# Tuning the interface of a minibinder against a DjlA domain protein

The target is a co-chaperone DjlA N-terminal domain-containing protein from Gammaproteobacteria.

Target sequence: MKTETLDVIVKIAACVCGKDGIISQMEEESIYNTITSKSSNYTLEFFNKAIDDFFDENLQLEDYLEKVKILGIHEFVIYLCEVSASADGLDIKENIALNKVKLILGDKL

Starting binder sequence: MSEKEKREEYIERKANEVIEYALKNKNDPNWYKRAKEMIKEIKKELGEMTQEEHWLLRRAKQVIYAIRKEQQ

The two are predicted to dock like this:
Amino acid sequence: MKTETLDVIVKIAACVCGKDGIISQMEEESIYNTITSKSSNYTLEFFNKAIDDFFDENLQLEDYLEKVKILGIHEFVIYLCEVSASADGLDIKENIALNKVKLILGDKL
Amino acid sequence: MSEKEKREEYIERKANEVIEYALKNKNDPNWYKRAKEMIKEIKKELGEMTQEEHWLLRRAKQVIYAIRKEQQ
Repeated sequence: MKTETLDVIVKIAACVCGKDGIISQMEEESIYNTITSKSSNYTLEFFNKAIDDFFDENLQLEDYLEKVKILGIHEFVIYLCEVSASADGLDIKENIALNKVKLILGDKL
Repeated sequence: MSEKEKREEYIERKANEVIEYALKNKNDPNWYKRAKEMIKEIKKELGEMTQEEHWLLRRAKQVIYAIRKEQQ
């Protein structure tokens, strides 16, 4: 999988986990470990830049989802969001964001 | 105190300085841009950072992001 695609997937997970502006260390670790389990050449350097860019860009979840909508990776994206958001307990806002991911990506099969 | 612990305490102090700046200056229309620049200068000073150091400093980004969202 291309690094640019992995960067966007990281930002989708960051949107879900950080819906109220906070991503815990446990959630960050979960995102990174899940990404590297699928793509072992994704480095901490790439990951840290992607997370920093996420906070700087201030885009919406929908904006990032549009970038991957046609790539046929929706099962992995949904899995990543589920695992990472649940890392320290899934709250209501995270669950709402997760359901939005499922709706938008599932709509395009 | 180890060199690792001293450096981590330093990063926490610098992150708190950014947060304090943001809280004191949030009525300045340029406060968010300046706070982000402060974080960028801290990163430049620190050079290569461990993952723990990235997490410590990112806390400042998260807090100023949350302050900005409350203003919207």

All structures and outcomes here are computed predictions, and none comes from an experiment.

## Trial 1: Tyrosine 32 to glycine

The binder's Tyr32, in helix 2, only grazes target Phe55 and is mutated to glycine. The predicted outcome is a large gain of affinity, and the mutation is kept.

Gly32 makes no stable target contact. However, binder Tyr65 trades packing against target Asn58 for Phe54, and binder Gln72 gains a hydrogen bond to that asparagine. Removing the ring may let neighbouring residues settle better against the target.

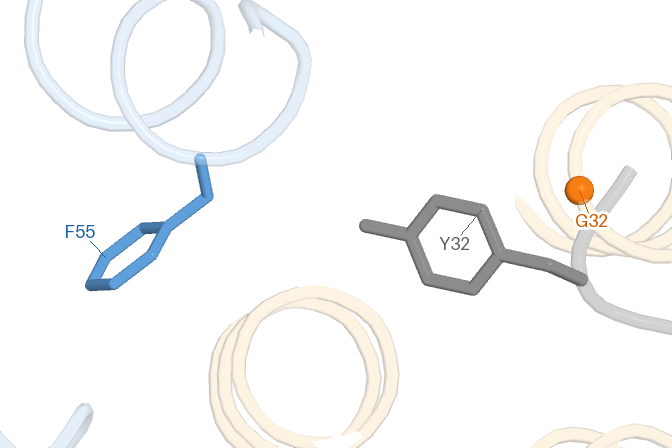
Tyrosine 32 to glycine, with the old side chain in gray, the new residue in orange and target Phe55 in blue. These views use one predicted model apiece and draw its polar contacts as dashes; only those that persist from model to model count as bonds in the text.

## Trial 2: Glutamine 51 to leucine

In helix 3, binder Gln51 rests against target Leu44 and hydrogen-bonds to Asn48. Leucine here is expected to lower affinity, so glutamine stays.

Leucine packs against target Glu29, Tyr32, Leu44 and Phe47, but cannot make the hydrogen bond. Binder Trp55 gains contacts, while Glu52, Lys61 and Gln62 lose some. The added packing apparently fails to repay the lost polar interactions.

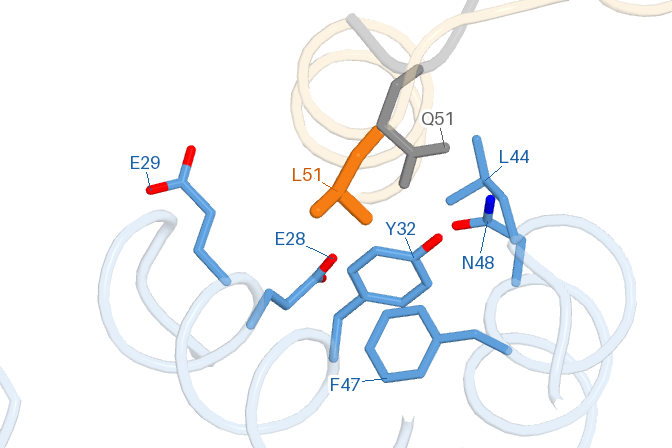
Glutamine 51 to leucine, with target Glu29, Tyr32, Leu44, Phe47 and Asn48.

## Trial 3: Glutamine 51 to tyrosine

Tyrosine is tried in place of the same glutamine, beside target Leu44 and Asn48. Modelled binding drops sharply, and the mutation is discarded.

Tyr51 hydrogen-bonds to target Glu28 and touches Glu29 and Leu44, while binder Arg58 stops packing against Glu28. Like leucine, tyrosine gives up the bond to target Asn48, which suggests that this bond matters.

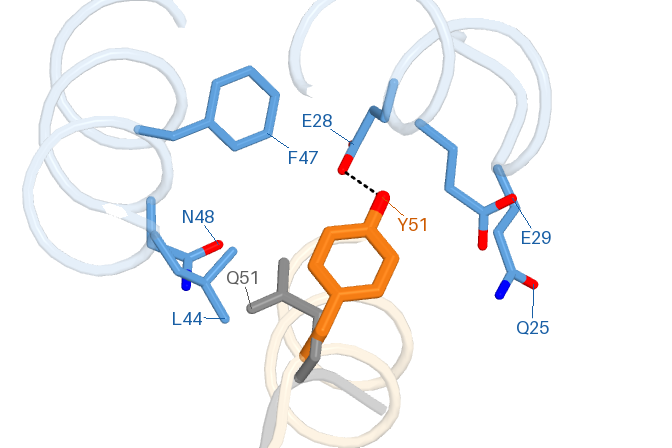
Glutamine 51 to tyrosine, with target Glu28, Glu29, Leu44 and Asn48.

## Trial 4: Glutamate 52 to threonine

Binder Glu52, which hydrogen-bonds from helix 3 to target Gln25, becomes threonine. The prediction is a gain of affinity, so Thr52 joins Gly32 in the best design so far.

Threonine preserves that bond. Binder Trp55 and Arg68 gain hydrogen bonds to the target backbone at Ile23 and Glu57 respectively, though binder Tyr65 leaves target Gly21. A shorter, uncharged side chain probably suits this acidic surface better.

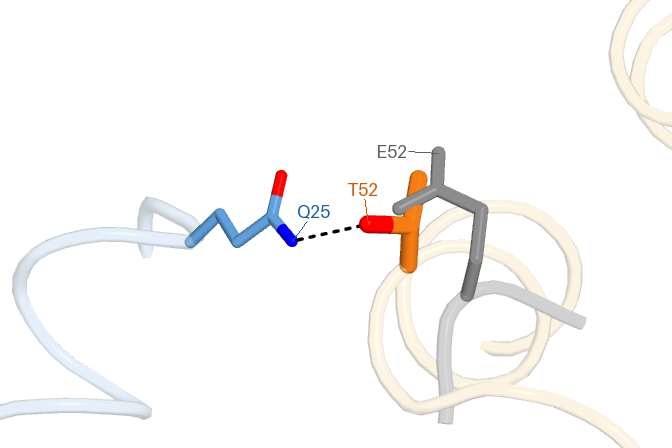
Glutamate 52 to threonine, with target Gln25.

## Trial 5: Glycine 32 to tyrosine

Binder Gly32 has no lasting contact with the target. Restoring tyrosine is expected to lower affinity greatly, so glycine remains.

The tyrosine hydrogen-bonds to the backbone of target Phe55, but binder Arg68 loses its own bond there, and binder Trp55 and Lys61 also lose contacts. The ring seems to interfere with helix 3, so a new bond can cost more than it brings.

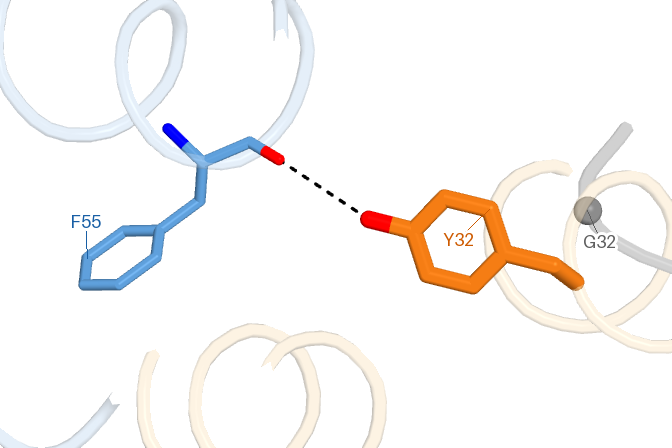
Glycine 32 to tyrosine, with target Phe55.

## Trial 6: Tryptophan 55 to phenylalanine

Binder Trp55, in helix 3, hydrogen-bonds to the backbone of target Ile23 and lies against Ser24 and Gln25. With phenylalanine, modelled binding holds about steady, and the best design so far is unchanged.

The smaller ring packs against target Ser24, Gln25 and Glu28. The backbone bond disappears, as does the bond from binder Gln72 to target Asn58, suggesting that aromatic packing is enough here.

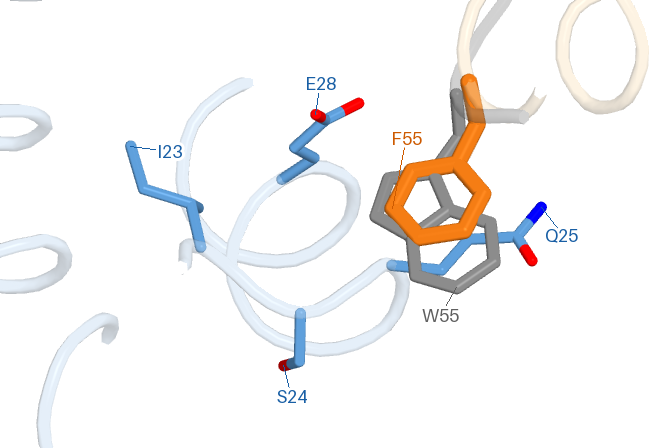
Tryptophan 55 to phenylalanine, with target Ile23, Ser24, Gln25 and Glu28.

## Trial 7: Lysine 43 to glycine

Binder Lys43, which forms a salt bridge from helix 2 to target Asp52, becomes glycine. The predicted outcome is a loss of affinity, and lysine is retained.

Glycine makes no stable target contact, and binder Arg68 loses its bond to the backbone of target Glu57. The missing charge pair is the likely cause, although glycine may also loosen the helix.

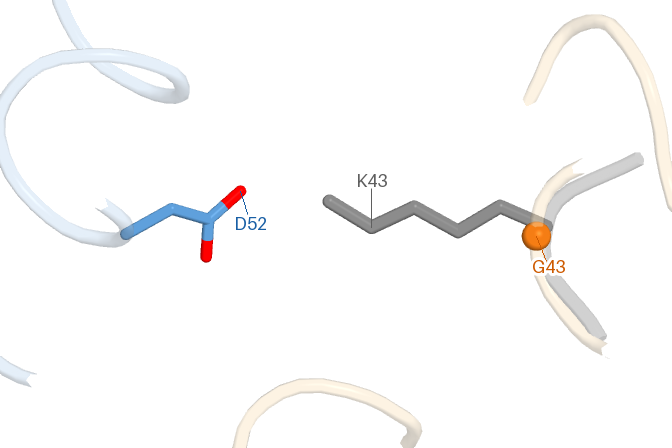
Lysine 43 to glycine, with target Asp52.

## Trial 8: Tryptophan 55 to tyrosine

Tyrosine replaces binder Trp55, which contacts target Ile23, Ser24 and Gln25. This is expected to leave affinity roughly intact, and tryptophan stays.

Like phenylalanine, tyrosine sits against target Ser24, Gln25 and Glu28 without bonding to Ile23, and binder Gln72 again releases target Asn58. The position appears to accept any of these aromatic rings.

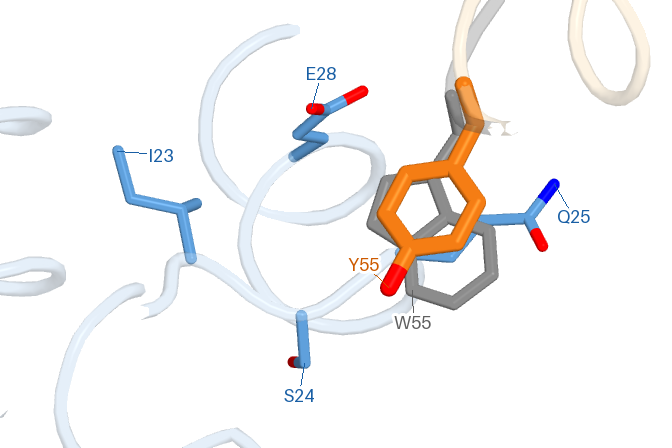
Tryptophan 55 to tyrosine, with target Ile23, Ser24, Gln25 and Glu28.

## Trial 9: Lysine 36 to histidine

Binder Lys36, in helix 2, leans on target Asp56. When histidine is tried, predicted binding holds about steady, and the mutation is not carried forward.

His36 hydrogen-bonds to the same aspartate, with no contact changes elsewhere. The old and new interactions are probably of similar value.

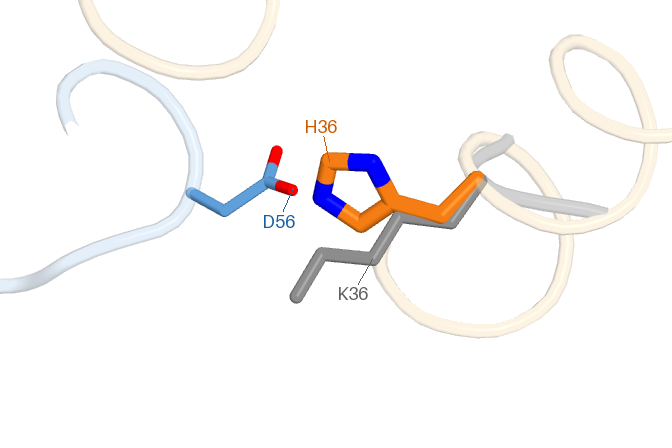
Lysine 36 to histidine, with target Asp56.

## Trial 10: Lysine 61 to tyrosine

Binder Lys61, in helix 3, packs against target Asp52 and Phe55 and forms a salt bridge with Asp56. For tyrosine, the prediction is a large loss of affinity, so lysine stays.

Tyr61 keeps the packing but lacks the charge. Binder Lys36 now pairs with target Asp56, yet binder Gln62 and Arg68 lose their bonds to the target backbone. Both lost charge and added bulk may contribute.

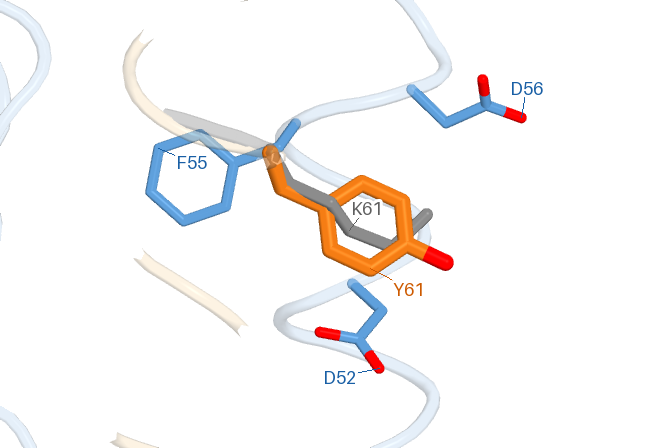
Lysine 61 to tyrosine, with target Asp52, Phe55 and Asp56.

## Trial 11: Arginine 68 to isoleucine

Late in helix 3, binder Arg68 hydrogen-bonds to target Asn58 and the backbone of Phe55 and Glu57. Isoleucine is expected to lower affinity and is set aside.

Ile68 has no persistent target contact. Short and nonpolar, it offers neither arginine's reach nor its hydrogen-bond donors, which likely explains the loss.

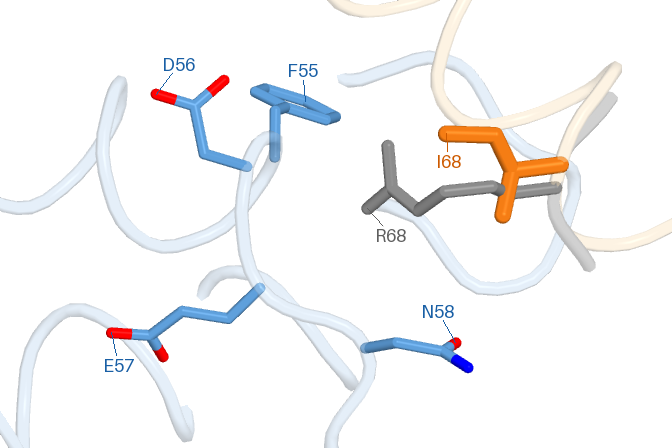
Arginine 68 to isoleucine, with target Phe55, Asp56, Glu57 and Asn58.

## Trial 12: Arginine 58 to isoleucine

From helix 3, binder Arg58 forms salt bridges with target Glu28 and Asp52, hydrogen-bonds to Asn48, and packs against Ile51 and Phe55. With isoleucine, modelled binding falls steeply, so arginine remains.

Ile58 touches only target Asp52 and Phe55. Binder Lys61 gains a salt bridge to that aspartate, but binder Thr52, Trp55 and Arg68 lose hydrogen bonds. The arginine appears to anchor much of the helix.

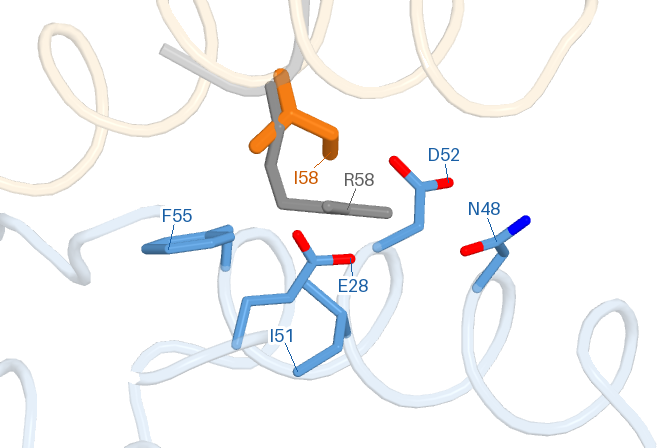
Arginine 58 to isoleucine, with target Glu28, Asn48, Ile51, Asp52 and Phe55.

## Trial 13: Lysine 43 to arginine

Binder Lys43, paired with target Asp52, becomes arginine. The predicted outcome is a loss of affinity, and the mutation is dropped.

Arg43 forms the same salt bridge and no other contact changes, so the contacts do not explain this result.

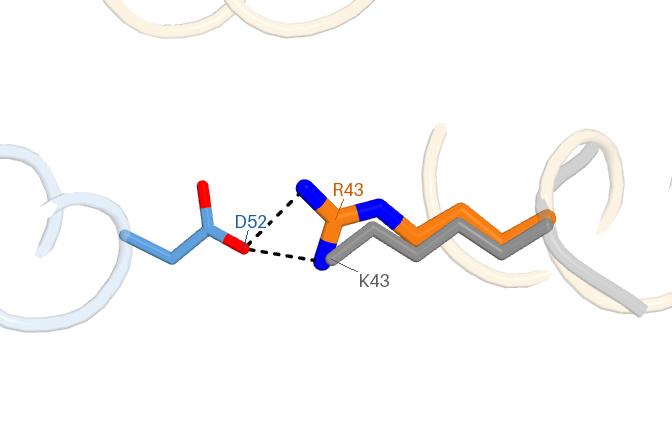
Lysine 43 to arginine, with target Asp52.

## Trial 14: Arginine 68 to methionine

Methionine replaces binder Arg68, which bonds to target Phe55, Glu57 and Asn58. This is expected to weaken binding, so arginine is kept.

Met68 merely brushes target Asn58, and binder Gln72 loses its bond to that residue. Since flexible methionine and branched isoleucine both fall short, the position probably needs hydrogen-bond donors.

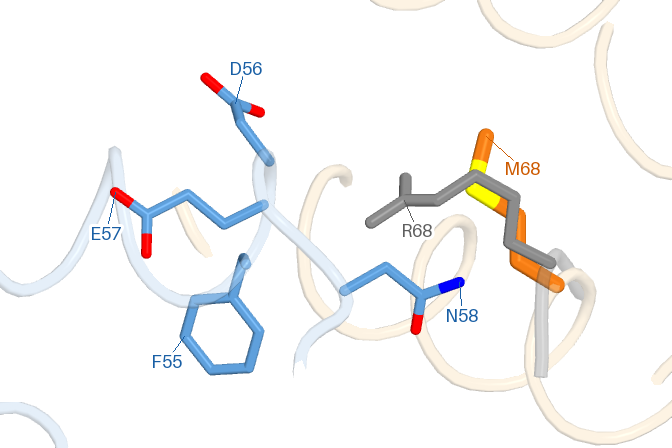
Arginine 68 to methionine, with target Phe55, Asp56, Glu57 and Asn58.

## Trial 15: Arginine 58 to alanine

Alanine is tried in place of binder Arg58, which bridges target Glu28 and Asp52 and contacts Asn48, Ile51 and Phe55. Predicted binding drops sharply, and arginine again stays.

The binder cannot be placed reliably on the target, so its new contacts are unknown. The result fits an anchoring role for the arginine.

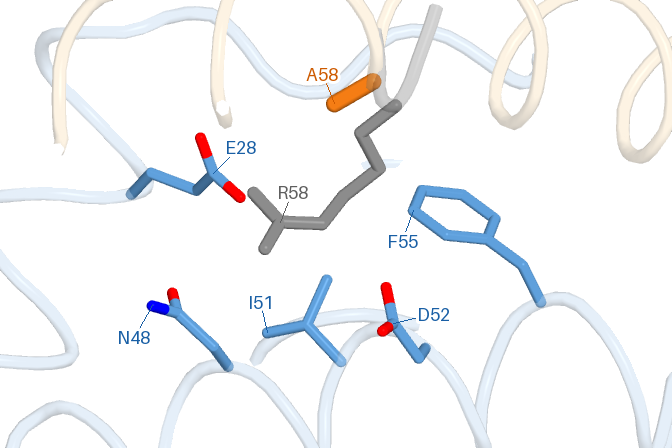
Arginine 58 to alanine, with target Glu28, Asn48, Ile51, Asp52 and Phe55.

## Trial 16: Glutamine 62 to leucine

Binder Gln62, in helix 3, hydrogen-bonds to the backbone of target Ile23 and rests on Phe55. For leucine, the predicted outcome is a large loss of affinity, and glutamine is retained.

Leu62 packs against target Gly21, Ile22 and Phe55 without the hydrogen bond. Binder Arg68 shifts its backbone bonding from target Phe55 and Glu57 to Asp56. Glutamine's amide may help keep the helix aligned.

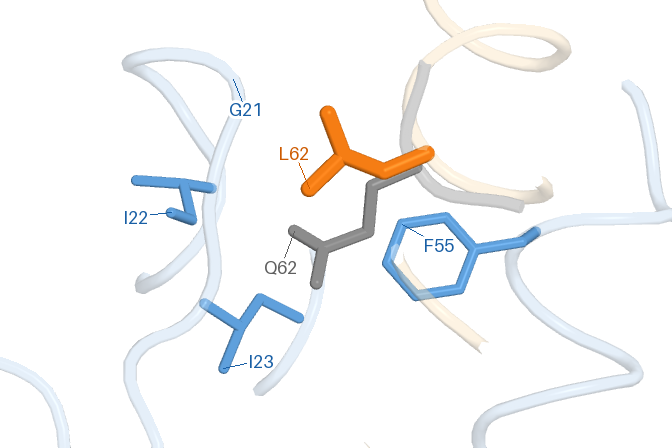
Glutamine 62 to leucine, with target Gly21, Ile22, Ile23 and Phe55.

## The final design

The best design overall carries tyrosine 32 to glycine and glutamate 52 to threonine. It is predicted to bind far better than the starting design, and its interface is modelled with confidence.

Final binder sequence: MSEKEKREEYIERKANEVIEYALKNKNDPNWGKRAKEMIKEIKKELGEMTQTEHWLLRRAKQVIYAIRKEQQ

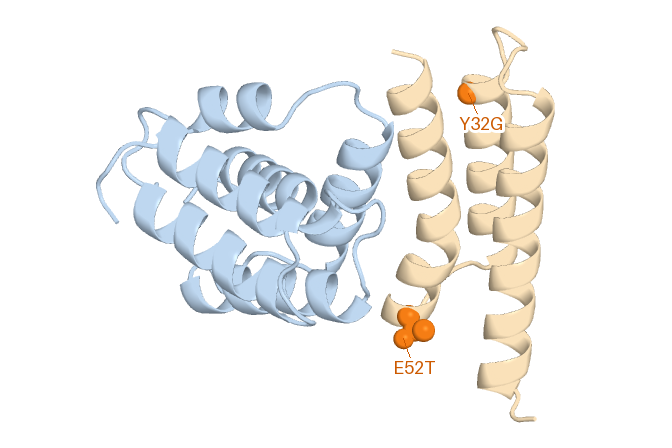
The final complex, with the target in pale blue, the binder in pale orange and the mutated positions 32 and 52 as orange spheres.

## What this target wants from a binder

The predictions favor positive charges facing the acidic residues around target Phe55, mostly from binder helix 3. Binder Arg58 appears central, pairing with target Glu28 and Asp52. Binder Lys61 and Lys43 support it through salt bridges to target Asp56 and Asp52 respectively.

They also favor hydrogen-bonding side chains on the binder: glutamine at 51 and 62, arginine at 68, and threonine over glutamate at 52. Position 32 does better with glycine than tyrosine. Position 55 accepts tryptophan, phenylalanine or tyrosine, and position 36 accepts lysine or histidine.

The changes to avoid, by these predictions, are nonpolar or aromatic replacements at binder positions 51, 58, 61, 62 and 68, even when they add packing, and either glycine or arginine in place of Lys43.